Scientist: The target is the ribosome maturation factor RimM from an Acidobacteriota bacterium: MGHRMTSSDDRLGESAVVGRIARTHGLRGQLVVNPETDFPVDRFKVGAVMDACQAGQHDPVTVSSVRFHQGRPILALEGISTIEAAESLIGAELRVPLTALQELPSGMFYHHDLVGCAVQTCDGTPVGSVAAVQGAADGSVLVVRTSTGEILVPLAAEICRRVDPETRTIEIAPPDGLLELNVTKRSRSGR

Our first template is this 65-residue minibinder: MYREFYVDGKMVLRMELDDDGEIRYFFNPDAELSEEDREELARWLGRNANIFYRMRREILRRRAQ

Where do they meet?

Colleague: The binder's helix lies against the target's V141, L152 and P154 and nearby loops, while its third strand follows target residues P175 to V183. These structures, and every gain or loss in binding, come from computation rather than experiment. Each mutant is compared with the template, the best design so far.

Scientist: What happens with P29M and S34M in the binder?

Colleague: Both sit in a loop, where P29 grazes target K185 and S34 has no lasting partner. The modelled interaction gets much weaker. The mutant cannot be placed reliably, and the sparse original contacts don't explain why.

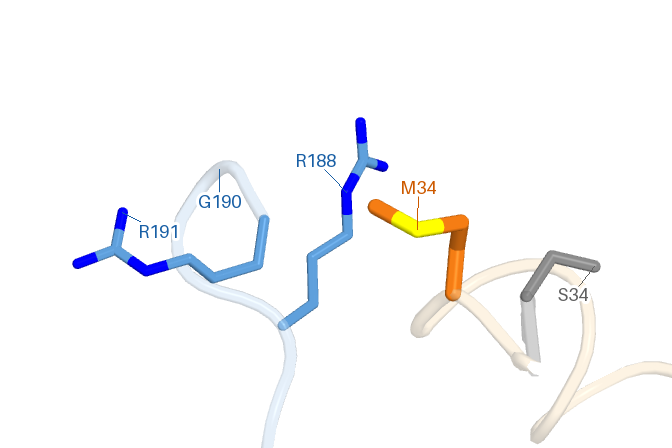
S34M near target R188, G190 and R191, with the old side chain gray, the new one orange and target residues blue. In every panel, a dashed line is a polar contact in that particular model; the text goes by what most predictions agree on, which may be fewer bonds.

Scientist: And Y25R with Y53H?

Colleague: Y25, on the third strand, rests against target P175, G177 and L178 and makes a backbone hydrogen bond with D176. Helix residue Y53 touches target E158 and I159. Predicted binding falls sharply, leaving no trustworthy pose. These largely nonpolar patches probably suit the tyrosine rings better than more polar replacements.

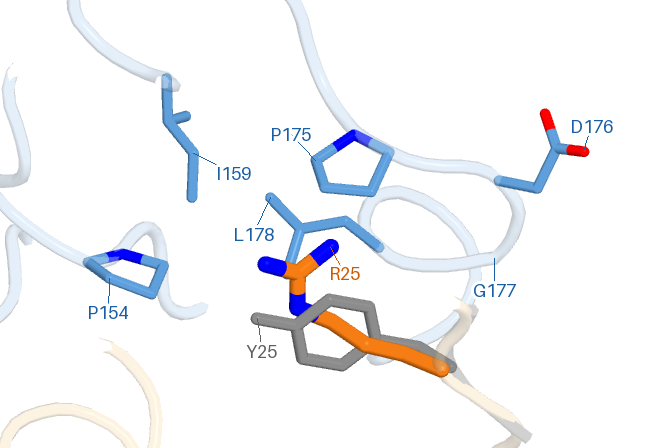
Y25R laid onto the template's pose, beside target P175, D176, G177 and L178.

Scientist: What about R43S and R61K, in the helix?

Colleague: R43 lies against target G135 and A136, while R61 has no consistent contact. The modelled interaction is essentially unchanged, so the template stays. S43 only brushes G135, suggesting that the arginine's packing contributes little.

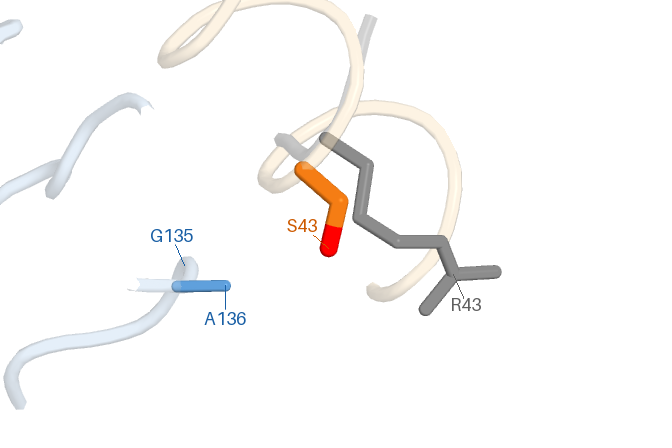
R43S beside target G135 and A136.

Scientist: Suppose we take L13V and L33M?

Colleague: L13, on the second strand, touches target L181, and loop residue L33 has no regular partner. Predicted strength stays about level, and neither substitution is kept. V13 still reaches L181, so a smaller hydrophobic group seems adequate, although binder L45 loses its packing against target V141 and P154.

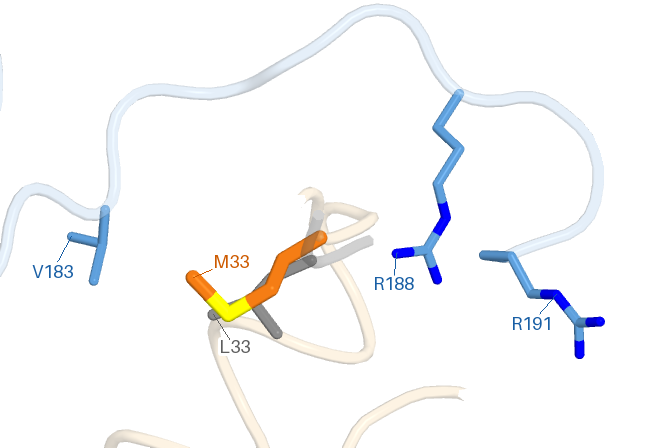
L33M with target V183, R188 and R191.

Scientist: How do Y25S and R38D fare?

Colleague: Y25 covers the target's P175 patch, and helix residue R38 forms a salt bridge with target E150. This pair weakens the modelled interaction, and no dependable pose emerges. Serine gives up the ring's packing surface and aspartate may repel E150, so either could be responsible.

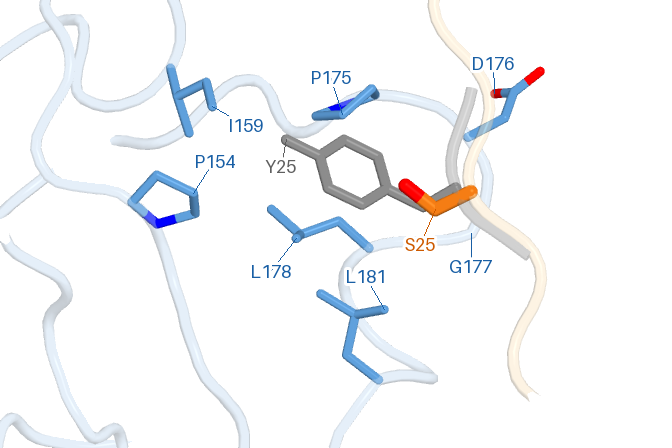
Y25S among target residues including P175, G177 and L178.

Scientist: What do I23W and F27Y do?

Colleague: Both are on the third strand. I23 skims target P175 and D176, while F27 nestles against target E180 through V183. The computed interaction is far weaker, with the binder's placement uncertain. Tryptophan may be too bulky, or the added hydroxyl costly to bury.

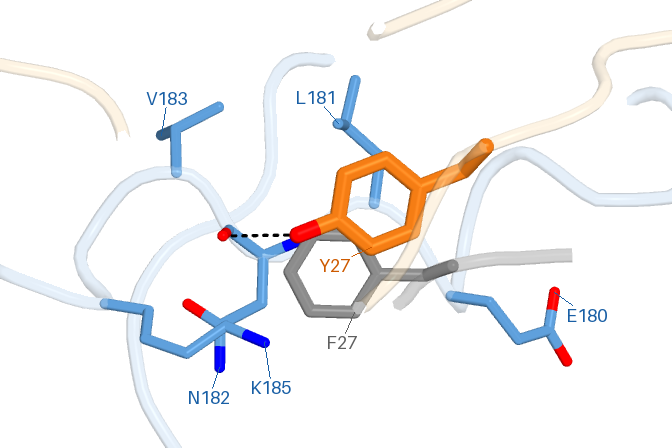
F27Y beside target E180, L181, N182 and V183.

Scientist: And Y25F together with G46Y?

Colleague: Y25 sits on the P175 patch, and G46, in the helix, lightly touches target D138 through V141. Binding is predicted to weaken. There is no reliable pose to inspect, but a tyrosine may not fit where glycine lets the helix approach closely.

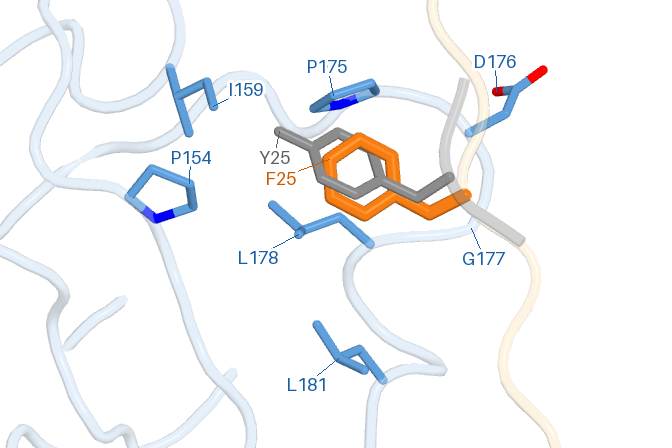
Y25F with target P175, D176, G177 and L178.

Scientist: What about R38L with L41F?

Colleague: R38 pairs with target E150, and L41, a helical turn along, leans on target L152. The modelled interaction gets weaker, and the arrangement is unresolved. The loss of the salt bridge and crowding at L152 are both plausible causes.

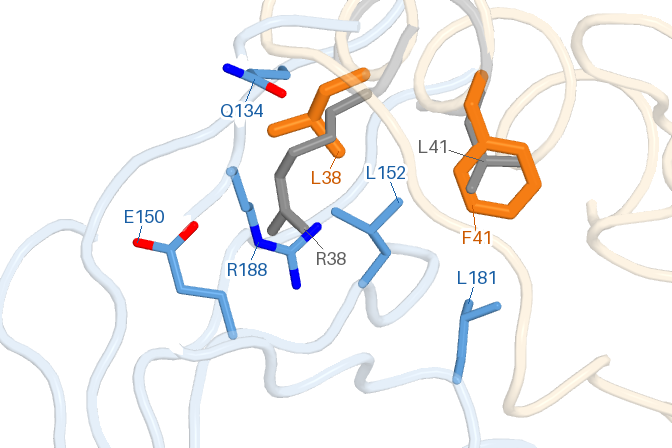
R38L and L41F laid onto the template's pose, near target Q134, E150 and L152.

Scientist: And Y25F together with Y53F?

Colleague: The tyrosines contact the target's P175 patch and its E158 and I159, respectively. The modelled interaction becomes much stronger, and this mutant is the new template. F25 keeps the same packing and the backbone bond to target D176, while F53 adds target A156 to its neighbours. Dropping the hydroxyls probably makes the rings easier to bury, though neither substitution is tested alone. It also casts suspicion on G46Y in the earlier pairing with Y25F.

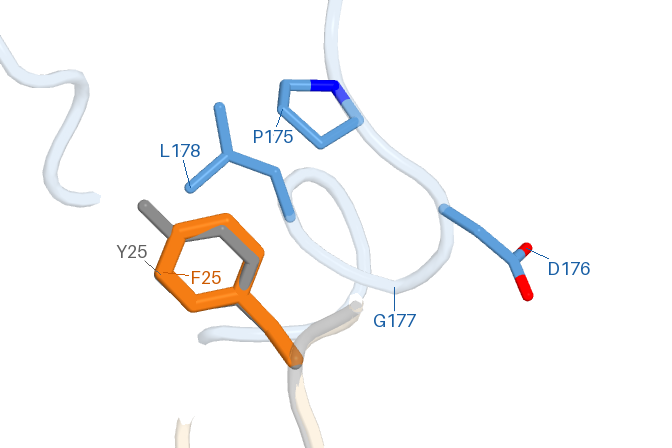
Y25F by target P175 to L178, with the old binder laid onto the new pose.

Scientist: From that template, what do I23K and R54F give?

Colleague: I23 now rests on target P175, and helix residue R54 has no stable contact. A much weaker interaction is predicted, without a credible pose. Lysine's charge may sit poorly against proline, but R54F could also contribute.

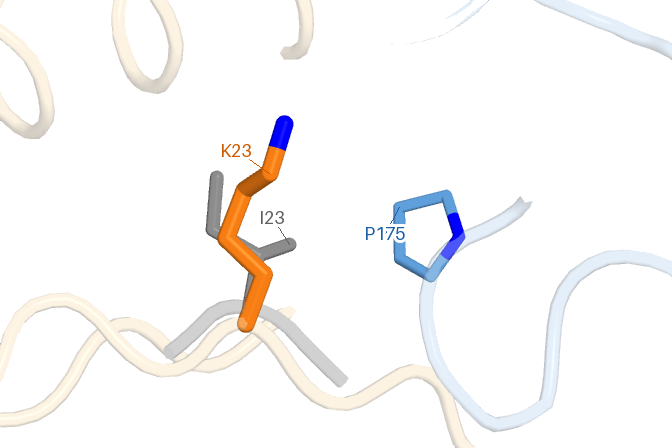
I23K laid onto the template's pose, next to target P175.

Scientist: How about F27N and R38L?

Colleague: In this template F27 touches target L181 and N182, and R38 lies against target V183. The modelled interaction weakens. L38 still meets V183, but N27 retains only L181. Lost aromatic packing is a reasonable explanation, although R38L also appears in an earlier weakened mutant and may share the blame.

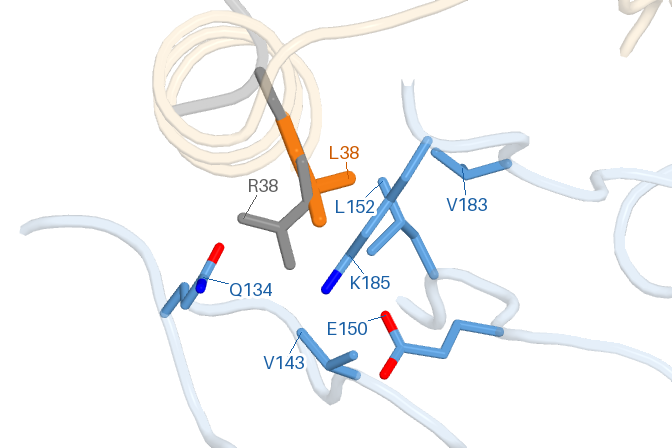
R38L among target residues including E150, L152 and V183.

Scientist: What comes of P29E and E36S?

Colleague: Neither P29 in the loop nor E36 in the helix holds a steady contact here. The modelled interaction gets stronger, so both substitutions join the template. The binder shifts, E29 forms a salt bridge with target K185 and a backbone hydrogen bond to R186, and binder E32 meets target R188. An acid facing this basic stretch probably helps, and removing proline may free the backbone, but E36S could matter too.

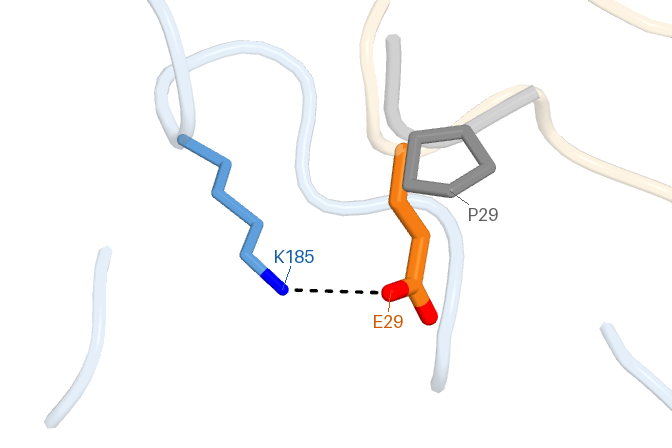
P29E beside target K185.

Scientist: And I23L with L41A?

Colleague: I23 contacts target P175, and L41 contacts target L152. Computed binding is far weaker. L23 keeps P175, whereas A41 hardly reaches L152. In the shifted pose, binder A42 meets L152 and binder F25 and L45 meet target L181, but E32 leaves target R188. The new contacts apparently fail to make up for the shortened side chain at 41, though I23L may also cost something.

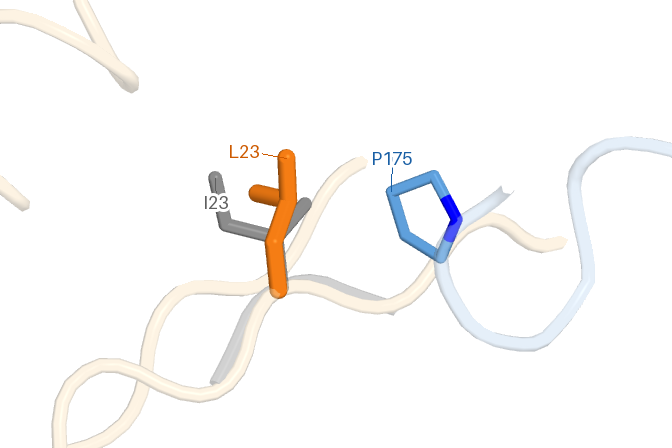
I23L near target P175, with the old binder laid onto the new pose.

Scientist: What happens with I23F and A49I?

Colleague: Each faces a target proline: I23 meets P175, and helix residue A49 meets P154. The modelled interaction comes out weaker. Both contacts survive, but the binder moves, gaining a salt bridge from R24 to target D176 and a backbone hydrogen bond from E29 to target K185. The contacts alone don't explain the decline; perhaps the extra bulk spoils the fit.

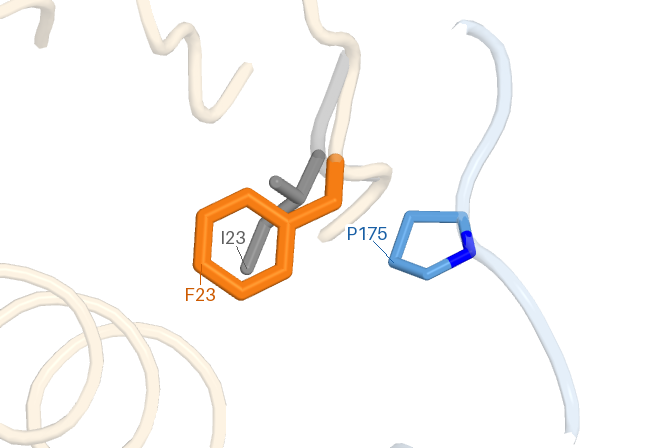
I23F near target P175, with the old binder laid onto the new pose.

Scientist: And I23Y with A42F?

Colleague: I23 lies on target P175, and A42, in the helix, on target Q134. The predicted interaction weakens greatly, and no convincing pose remains. Either ring might overfill its space.

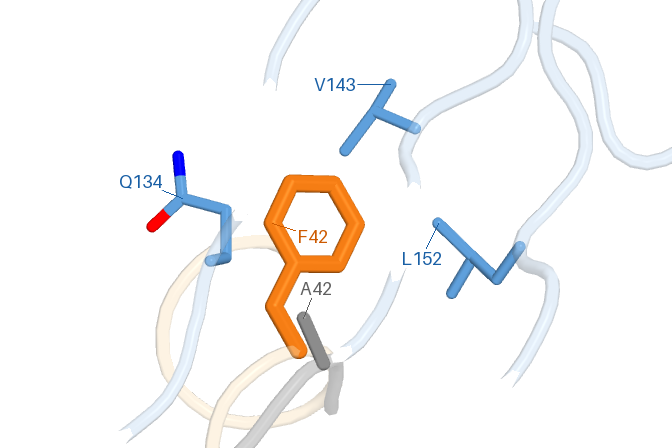
A42F with target Q134, V143 and L152.

Scientist: Which design comes out best overall?

Colleague: The one carrying Y25F, P29E, E36S and Y53F. Its interface is confidently modelled, and it is predicted to bind much more strongly than the starting design: MYREFYVDGKMVLRMELDDDGEIRFFFNEDAELSESDREELARWLGRNANIFFRMRREILRRRAQ

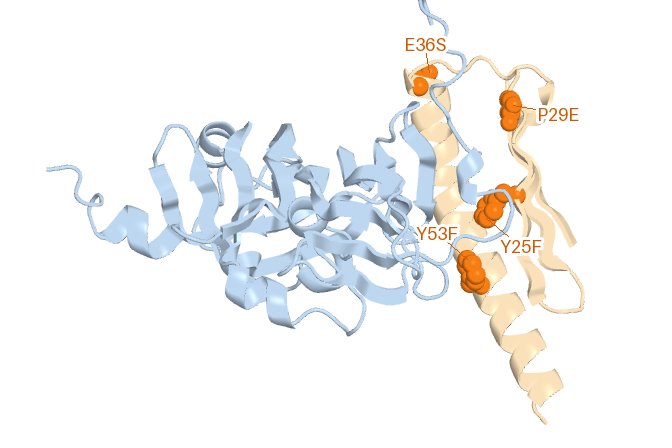
The final complex, with the target pale blue, the binder pale orange and side chains that differ from the start as orange spheres.

Scientist: So what does this target want from a binder?

Colleague: The predictions favor a hydrophobic centre with polar edges. On the strand, that means phenylalanine at 25 against target P175, G177 and L178, with its backbone bonded to D176, flanked by I23 on P175 and F27 on L181 and N182. Along the helix, they favor leucines at 41 and 45 over target L152, alanine at 49 against P154, and phenylalanine at 53 beside E158 and I159.

At the edges, the favored design sets binder acids D8, E29, D30 and D37 against the target's K185, R186 and R188. Binder R57 pairs with target E158, and binder N50 bonds to the backbone of target D138.

Because the substitutions come in pairs, the warnings are tentative. The predictions disfavor polar replacements for the rings at 25, 27 and 53, extra bulk at 42, 46 and 49, resizing L41, and replacing I23 or R38. They tolerate the changes tried at 13, 33, 43 and 61, at least in the starting design.